Let's begin with a phenylalanine. It sat on a helix of our target, the sulfurtransferase complex subunit TusB from Thaumasiovibrio, and with a nearby methionine and valine it formed a greasy patch in a largely polar site. Facing that patch was a helical minibinder of 78 residues.

Here is the target sequence: MLHILTSSPFSSRHLETCLRYSSHEDEIILLQDAVLAALNHSESAAMLAAFKGKVYCLKEDAEARGVLDKLTQSVEIADMARFVCLTSEHSQQINWQ

And here is the starting binder: SNAKAYMNIYLIYLRDFKSILNSSGLSEEEKKFKLRMLIKSIESFIEFVEKNDGEEFDVRLIILALKILKELIEKKLQ

A model of the two together, with the target as the first chain:
């Protein structure tokens, strides 16, 4: 399963709920304001680093917010082409809105 | 912003693409016809979004995702 997060960890608890219902076979992609969850030294980045599945952060959204060089090393940077591939590779997606 | 609604529509097109590919009840010719119709629907939606919200950054990224999805579908028709 691919979990899609779009909301800031400062404005919603969607990350916590997502991690509670995810398994080690699941993957997470951070889009829009959710890229702020991957900020190095943040509580949310520590939660993401503890997740056993892969975590992706959208390059374009991190660049637009000026944080691409400030992300925790445990997340993989994905561009829009990789985003489309990820959504295609998983049989199911959950869009946490 | 309409970006959240457009993301959901992208996911609907993606689901439809997978459903057509994985159908056990369709011939290869029927699958190709449905994929061509899906491409036309995606093209029309891209035009609509570009006309109405094409300047918004979050929407521009979704338009890019739709274009990439369309290319993936076109590759399946080859």
């Amino acid at each position: 399963m691919l979990h899609i997060l779009t909301s800031s960890p400062f404005s919603s608890r969607h990350l916590e709920t997502c991690l509670r219902y995810s398994s080690h076979e699941d993957e997470i992609i951070l889009l829009q304001d959710a890229v702020l969850a991957a900020l190095n030294h943040s509580e949310s980045a520590a939660m993401l680093a503890a997740f056993k599945g892969k975590v992706y952060c959208l390059k374009e959204d991190a660049e637009a917010r000026g944080v691409l060089d400030k992300l925790t090393q445990s997340v993989e940077i994905a561009d829009m082409a990789r985003f489309v591939c990820l959504t295609s590779e998983h049989s199911q997606q959950i869009n946490w809105q | 912003s309409n970006a959240k609604a457009y993301m959901n529509i992208y996911l609907i097109y993606l689901r439809d693409f997978k459903s057509i590919l994985n159908s056990s009840g369709l011939s290869e010719e029927e699958k190709k016809f449905k994929l061509r119709m899906l491409i036309k629907s995606i093209e029309s939606f891209i035009e609509f979004v570009e006309k109405n919200d094409g300047e918004e950054f979050d929407v521009r990224l979704i338009i890019l995702a739709l274009k990439i999805l369309k290319e993936l579908i076109e590759k399946k028709l080859q």

Every structure and every verdict on binding that I'll describe came from computation, with no experimental measurement behind it.

Two of the binder's helices met the target. From helix 1, M7 and Y10 rested against that phenylalanine, target F83, while binder L11, L14 and K18 continued along the surface and binder N8 hydrogen-bonded to target N95 and Q97. From helix 3, L61, L64 and I68 gathered around target M80, and binder A65 met F83. A script then chose substitutions, making each on the best design so far.

## Variant 1: L72W

We start on binder helix 3 with L72W, for which predicted binding was much weaker. The leucine had only grazed target V84 and S88. Tryptophan pressed against both and reached target C85, and binder K18 gained a hydrogen bond to the backbone of S88. Those added contacts don't explain the loss, though the large, rigid ring may have been hard to accommodate. Leucine stayed.

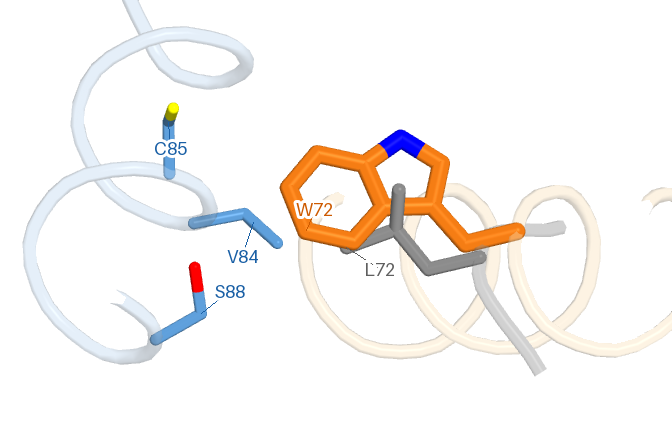
Binder L72W is shown with the old side chain in gray, the new one in orange, and target V84, C85 and S88 in blue. Each close-up shows one of several predicted models, with close polar atoms joined by dashes; some don't hold up in repeat predictions, and the text doesn't count them.

## Variant 2: A65I

On the same helix, A65I was predicted to impair binding. The alanine had sat against target F83, whereas isoleucine found no lasting contact with the target, and the binder adopted a different pose. My inference is that there was room for a methyl group here, and that a branched side chain kept the helix from settling as before. The alanine was retained.

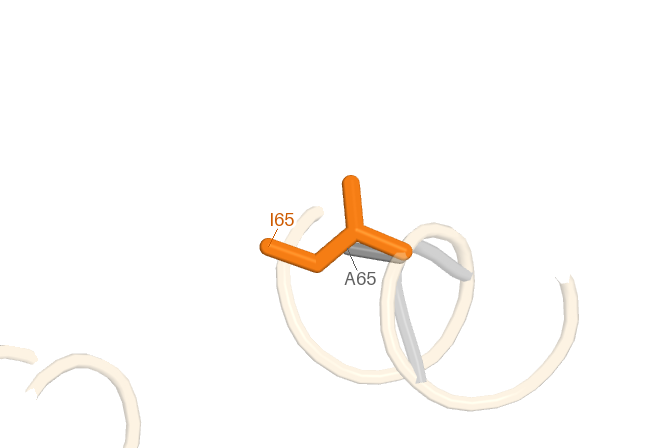
Binder A65I is shown with the old binder laid onto the new pose, and no target residue near enough to draw.

## Variant 3: L61E

L61E put a negative charge on helix 3, and predicted binding was sharply reduced. Leucine had lain against target E60 and M80. Glutamate still reached M80, but brought its charge close to the acidic target D61. Binder Y10 also lost touch with target V84, and binder I68 with target A81. Repulsion between like charges probably unsettled the surrounding packing, and the variant was dropped.

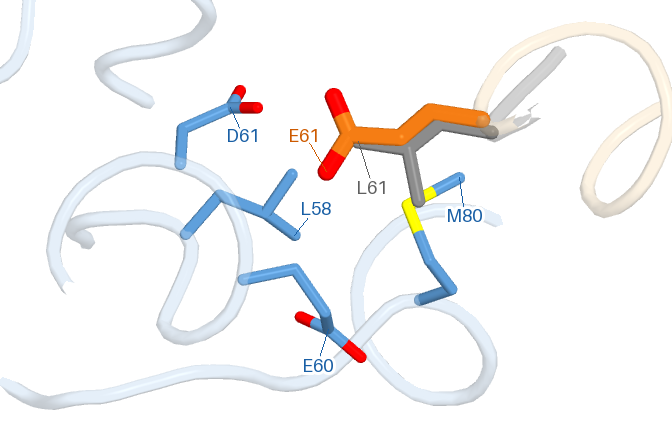
Binder L61E appears among target L58, E60, D61 and M80.

## Variant 4: F33E

Over on helix 2, F33E was predicted to diminish binding. Neither side chain made a stable contact with the target, yet the pose changed. How might that happen? Phenylalanines often help hold helical bundles together, so a charged replacement may have disturbed the way the binder presented its other helices. The starting design remained the best so far.

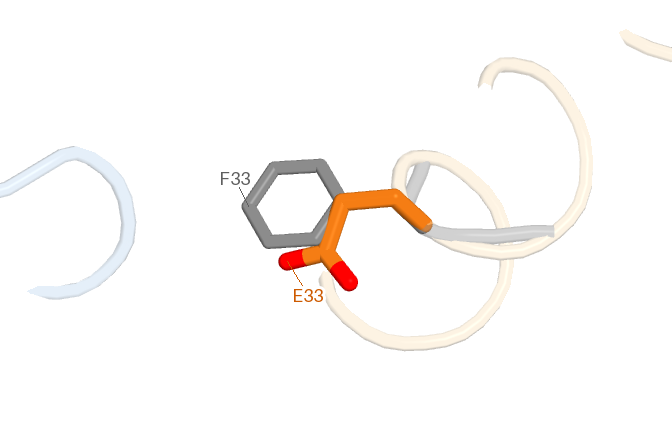
Binder F33E is shown with the old binder superimposed on the new pose, and no target residue within drawing range.

## Variant 5: A3V

Near the beginning of helix 1, A3V was predicted to improve binding. Alanine had just brushed target Q32, and valine did the same, so the contacts offer no clear reason. Perhaps a somewhat larger side chain suited this edge of the interface. This variant became the best design so far, and V3 was carried forward.

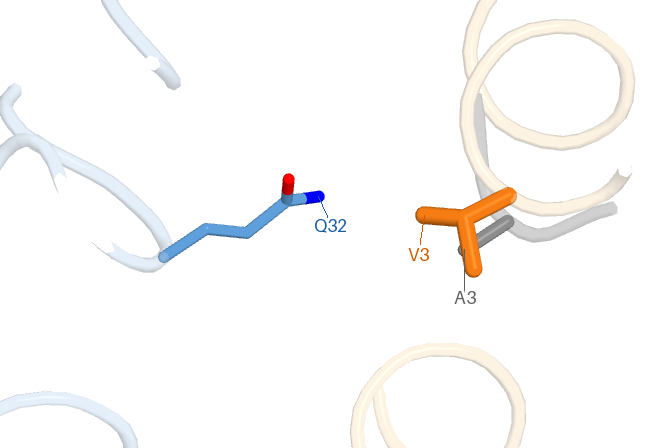
Binder A3V is seen beside target Q32.

## Variant 6: L14V

With L14V, farther along helix 1, predicted binding was stronger. Leucine had leaned on target T87 and S88, and the shorter valine kept only T87. Meanwhile, binder L11 gained a contact with T87, and binder Y10 lost its contact with target V84. Trimming the side chain may have let the helix sit more comfortably around the threonine. V14 joined V3 in the best design so far.

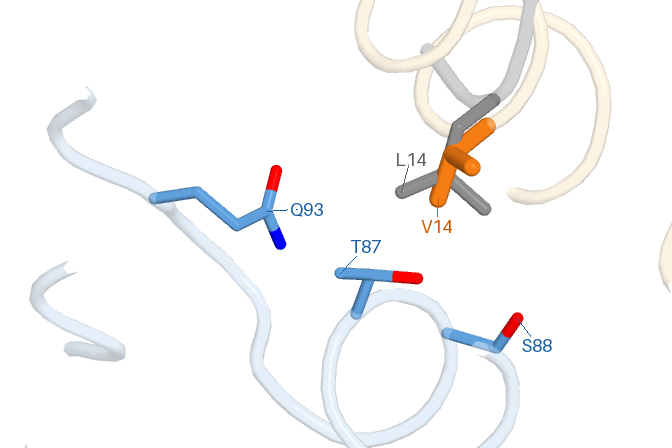
Binder L14V is shown with target T87, S88 and Q93.

## Variant 7: L61F

An aromatic substitution on helix 3, L61F, was predicted to be damaging. Phenylalanine kept the leucine's contacts with target E60 and M80 and added target D61, while binder D58 formed a salt bridge with target R65. Those sound like gains, but a bulky ring might have crowded the acidic residues or screened them from water. Leucine kept its place.

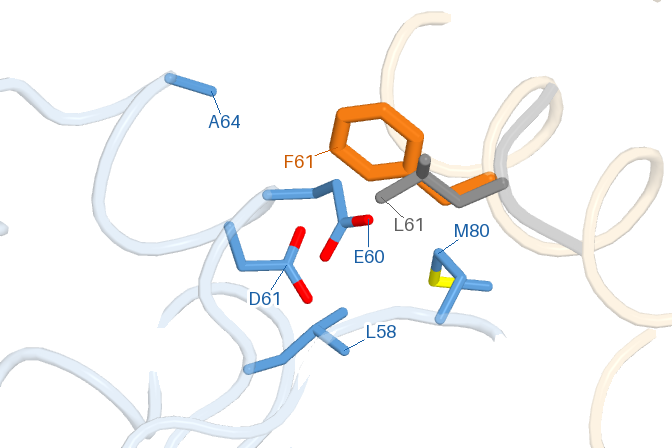
Target L58, E60, D61, A64 and M80 are drawn around binder L61F.

## Variant 8: K18I

Back on helix 1, K18I left predicted binding essentially unchanged. Lysine had hydrogen-bonded to the backbone of target T87 and H90 and rested on target S88. Isoleucine, with no polar tip, kept only the S88 contact. However, binder L11 now met target Q93, and binder R15 hydrogen-bonded to that glutamine's backbone and side chain. The gains may have offset the losses, and the substitution was not adopted.

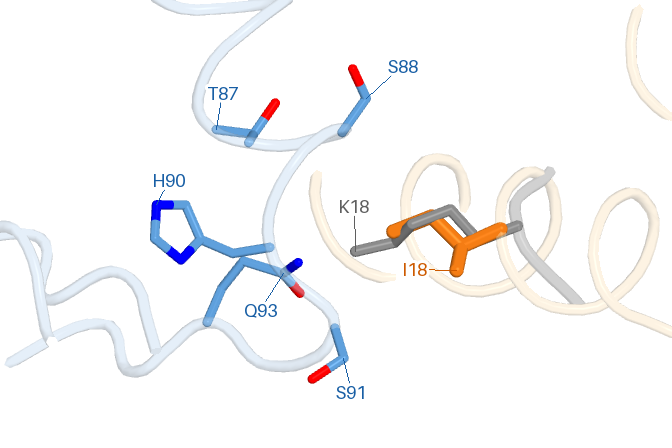
Binder K18I appears with target T87, S88, H90, S91 and Q93.

## Variant 9: V3I

V3I added one carbon near the start of helix 1 and was predicted to be tolerated, with no gain. Like valine, isoleucine only skimmed target Q32. The extra carbon apparently found nothing more to hold, so the best design so far kept its valine.

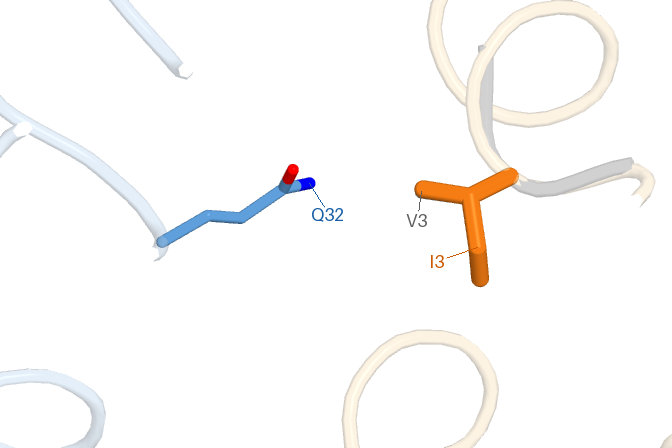
Binder V3I is drawn next to target Q32.

## Variant 10: L61M

For L61M, predicted binding was about the same. Methionine covered target E60 and M80 as leucine had, and the salt bridge between binder D58 and target R65 appeared again. Set this beside glutamate and phenylalanine, and the position seems to have preferred an uncharged, moderately sized side chain without a ring. Leucine already fit that description, and it stayed.

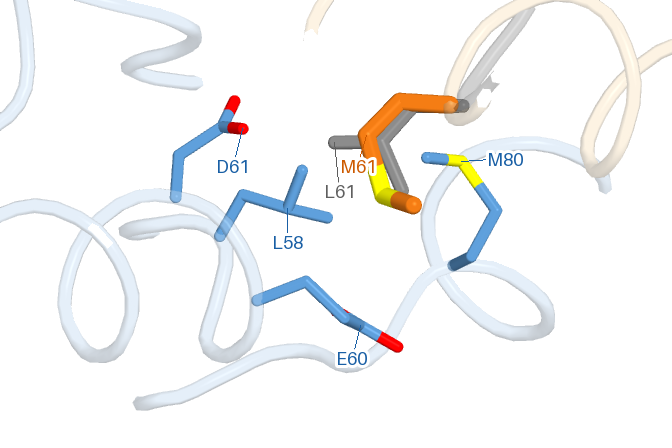
Binder L61M is shown among target L58, E60, D61 and M80.

## Variant 11: V3Q

A polar substitution, V3Q, made no appreciable difference to predicted binding. Glutamine formed a hydrogen bond with target Q32, which valine had hardly reached. Such a bond can be worth little when both partners could bond to water instead. Valine was kept, although isoleucine and glutamine had now both matched it, suggesting that its particular shape was not essential.

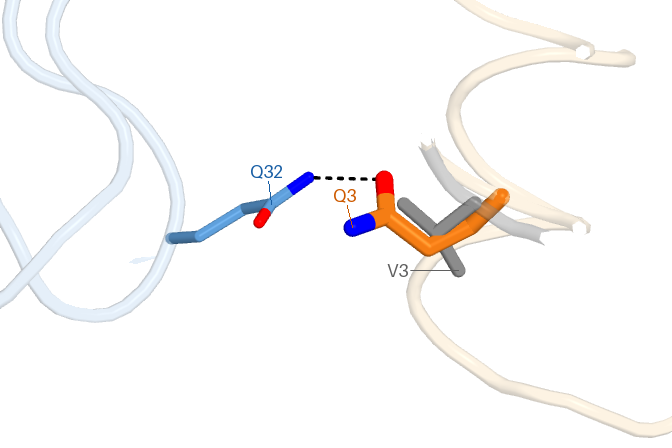
Target Q32 is shown alongside binder V3Q.

## Variant 12: R15K

R15K exchanged one positive side chain for another on helix 1, and predicted binding held steady. In the best design so far, the arginine had no persistent target contact, and the lysine found none either. With the charge preserved, there was presumably little for the target to notice. Arginine remained.

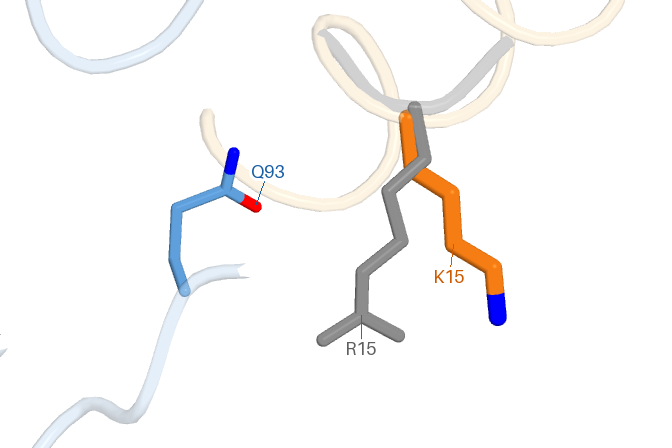
Binder R15K is seen with target Q93.

## Variant 13: K18Y

Predicted binding was effectively unchanged by K18Y. Tyrosine gave up the lysine's hydrogen bonds to the backbone of target T87 and H90, along with the contact at target S88. It lay against target H90 and S91 instead, and binder L11 picked up target Q93. New packing seems to have compensated for the lost bonds without surpassing them, and lysine was retained.

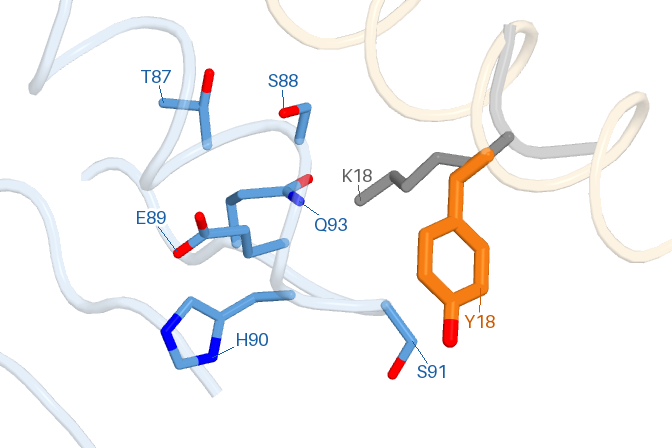
Binder K18Y is drawn with target T87, S88, E89, H90, S91 and Q93.

## Variant 14: I68L

On helix 3, I68L was predicted to be neutral. Leucine reached target M80, A81 and V84, just as isoleucine had. These side chains are the same size and branch at different points, so I would infer that hydrophobic coverage mattered more here than the exact shape. The design kept isoleucine.

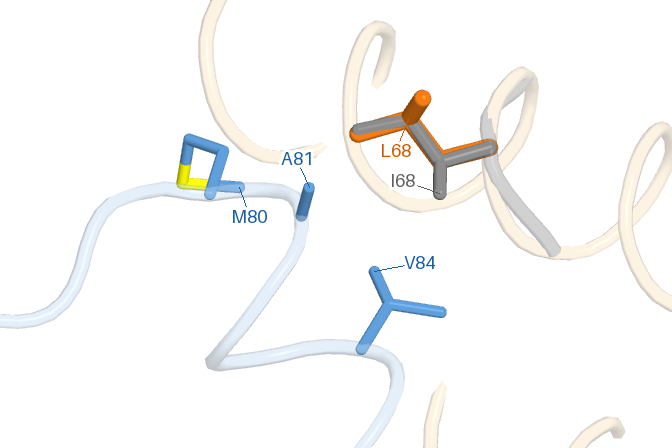
Binder L68 and the original I68 are shown for I68L, with target M80, A81 and V84.

## Variant 15: L72H

With L72H, predicted binding stayed about level. The leucine's light contacts with target V84 and S88 gave way to similarly light ones with target V84 and C85. A small ring was therefore acceptable, which fits the idea that tryptophan had been too large, although tryptophan was tried on the starting design. Histidine was not carried forward.

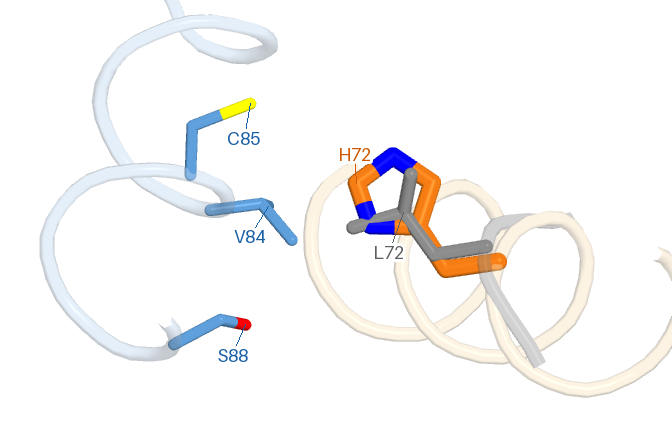
Binder L72H appears near target V84, C85 and S88.

## Variant 16: K4V

K4V removed a positive charge from helix 1 and was predicted to be tolerated. In the best design so far, lysine rested against target Q97, and valine did too. Binder N8 lost its hydrogen bond to Q97, and binder L11 its contact with target N95, so those interactions appeared dispensable in this setting. With no advantage to valine, lysine stayed.

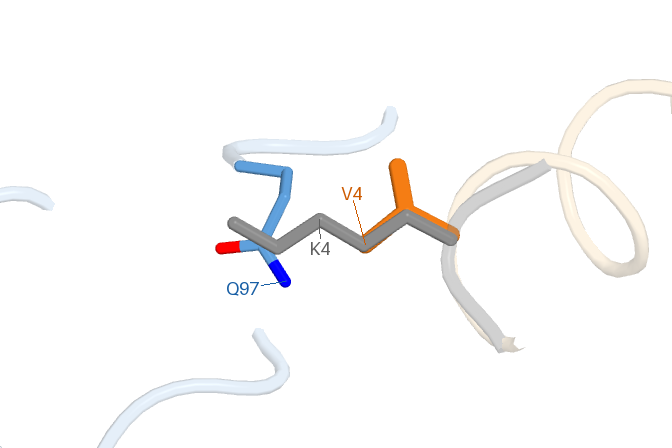
Binder K4V is shown beside target Q97.

## Variant 17: D58A

Taking a negative charge off helix 3 with D58A left predicted binding much as it was. Aspartate had touched target Q32 while sitting near the like charge of target D61. Alanine made no consistent target contact. Any relief from repulsion may have been cancelled by the lost packing, and aspartate was kept.

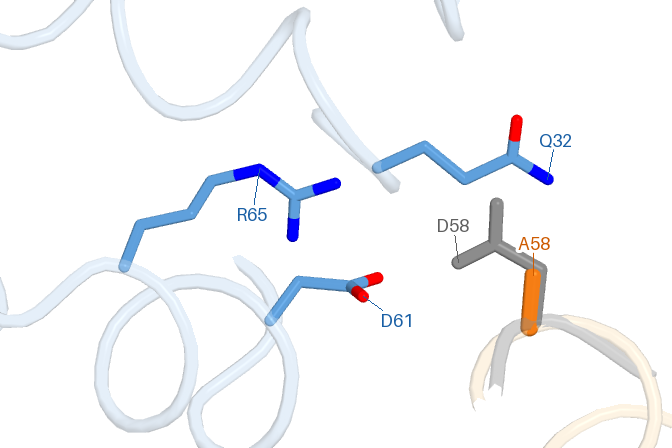
Target Q32, D61 and R65 are drawn with binder D58A.

## Variant 18: L72T

L72T was predicted neither to boost nor to diminish binding. Where leucine had brushed target V84 and S88, the smaller, polar threonine brushed only V84. This position probably contributed little, so there was little to lose by shrinking it. The substitution was not taken up.

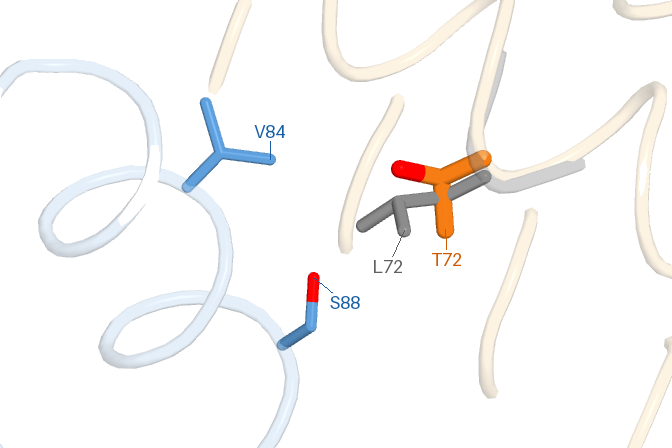
Binder L72T is seen with target V84 and S88.

## What the predictions favored

The best design overall was variant 6, which carried A3V and L14V. Its predicted binding was much stronger than that of the starting design, and its interface was modelled with confidence.

Here is its sequence: SNVKAYMNIYLIYVRDFKSILNSSGLSEEEKKFKLRMLIKSIESFIEFVEKNDGEEFDVRLIILALKILKELIEKKLQ

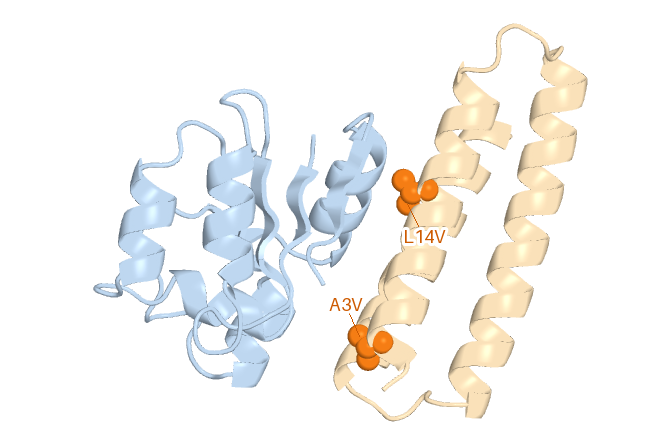
The whole final complex is shown with the target in pale blue, the binder in pale orange, and the side chains from A3V and L14V as orange spheres.

So what did this target want? The predictions favored hydrophobic cover for its helical patch, with binder M7, Y10 and A65 on target F83, binder L61, L64 and I68 on target M80, and binder F57 nearby on target A64. Binder Y10, L11 and V14 gathered around target T87. Hydrogen bonds came from binder N8, Y10 and K18, though isoleucine or tyrosine could stand in for that lysine. Several of these positions were never varied, so their roles rest on the modelled contacts alone.

Where the binder was varied, the predictions favored valine over leucine at 14, and valine over alanine at 3, where isoleucine and glutamine served equally well. They favored a small alanine at 65, leucine or methionine at 61, and either isoleucine or leucine at 68. They argued against an acid or an aromatic ring at 61, beside the target's acidic pair, and against isoleucine at 65, tryptophan at 72, and glutamate in place of binder F33, even though that residue had no stable contact with the target. On this surface, the predictions seemed to reward side chains of modest size that fit their place over bulky ones that touched more of the target.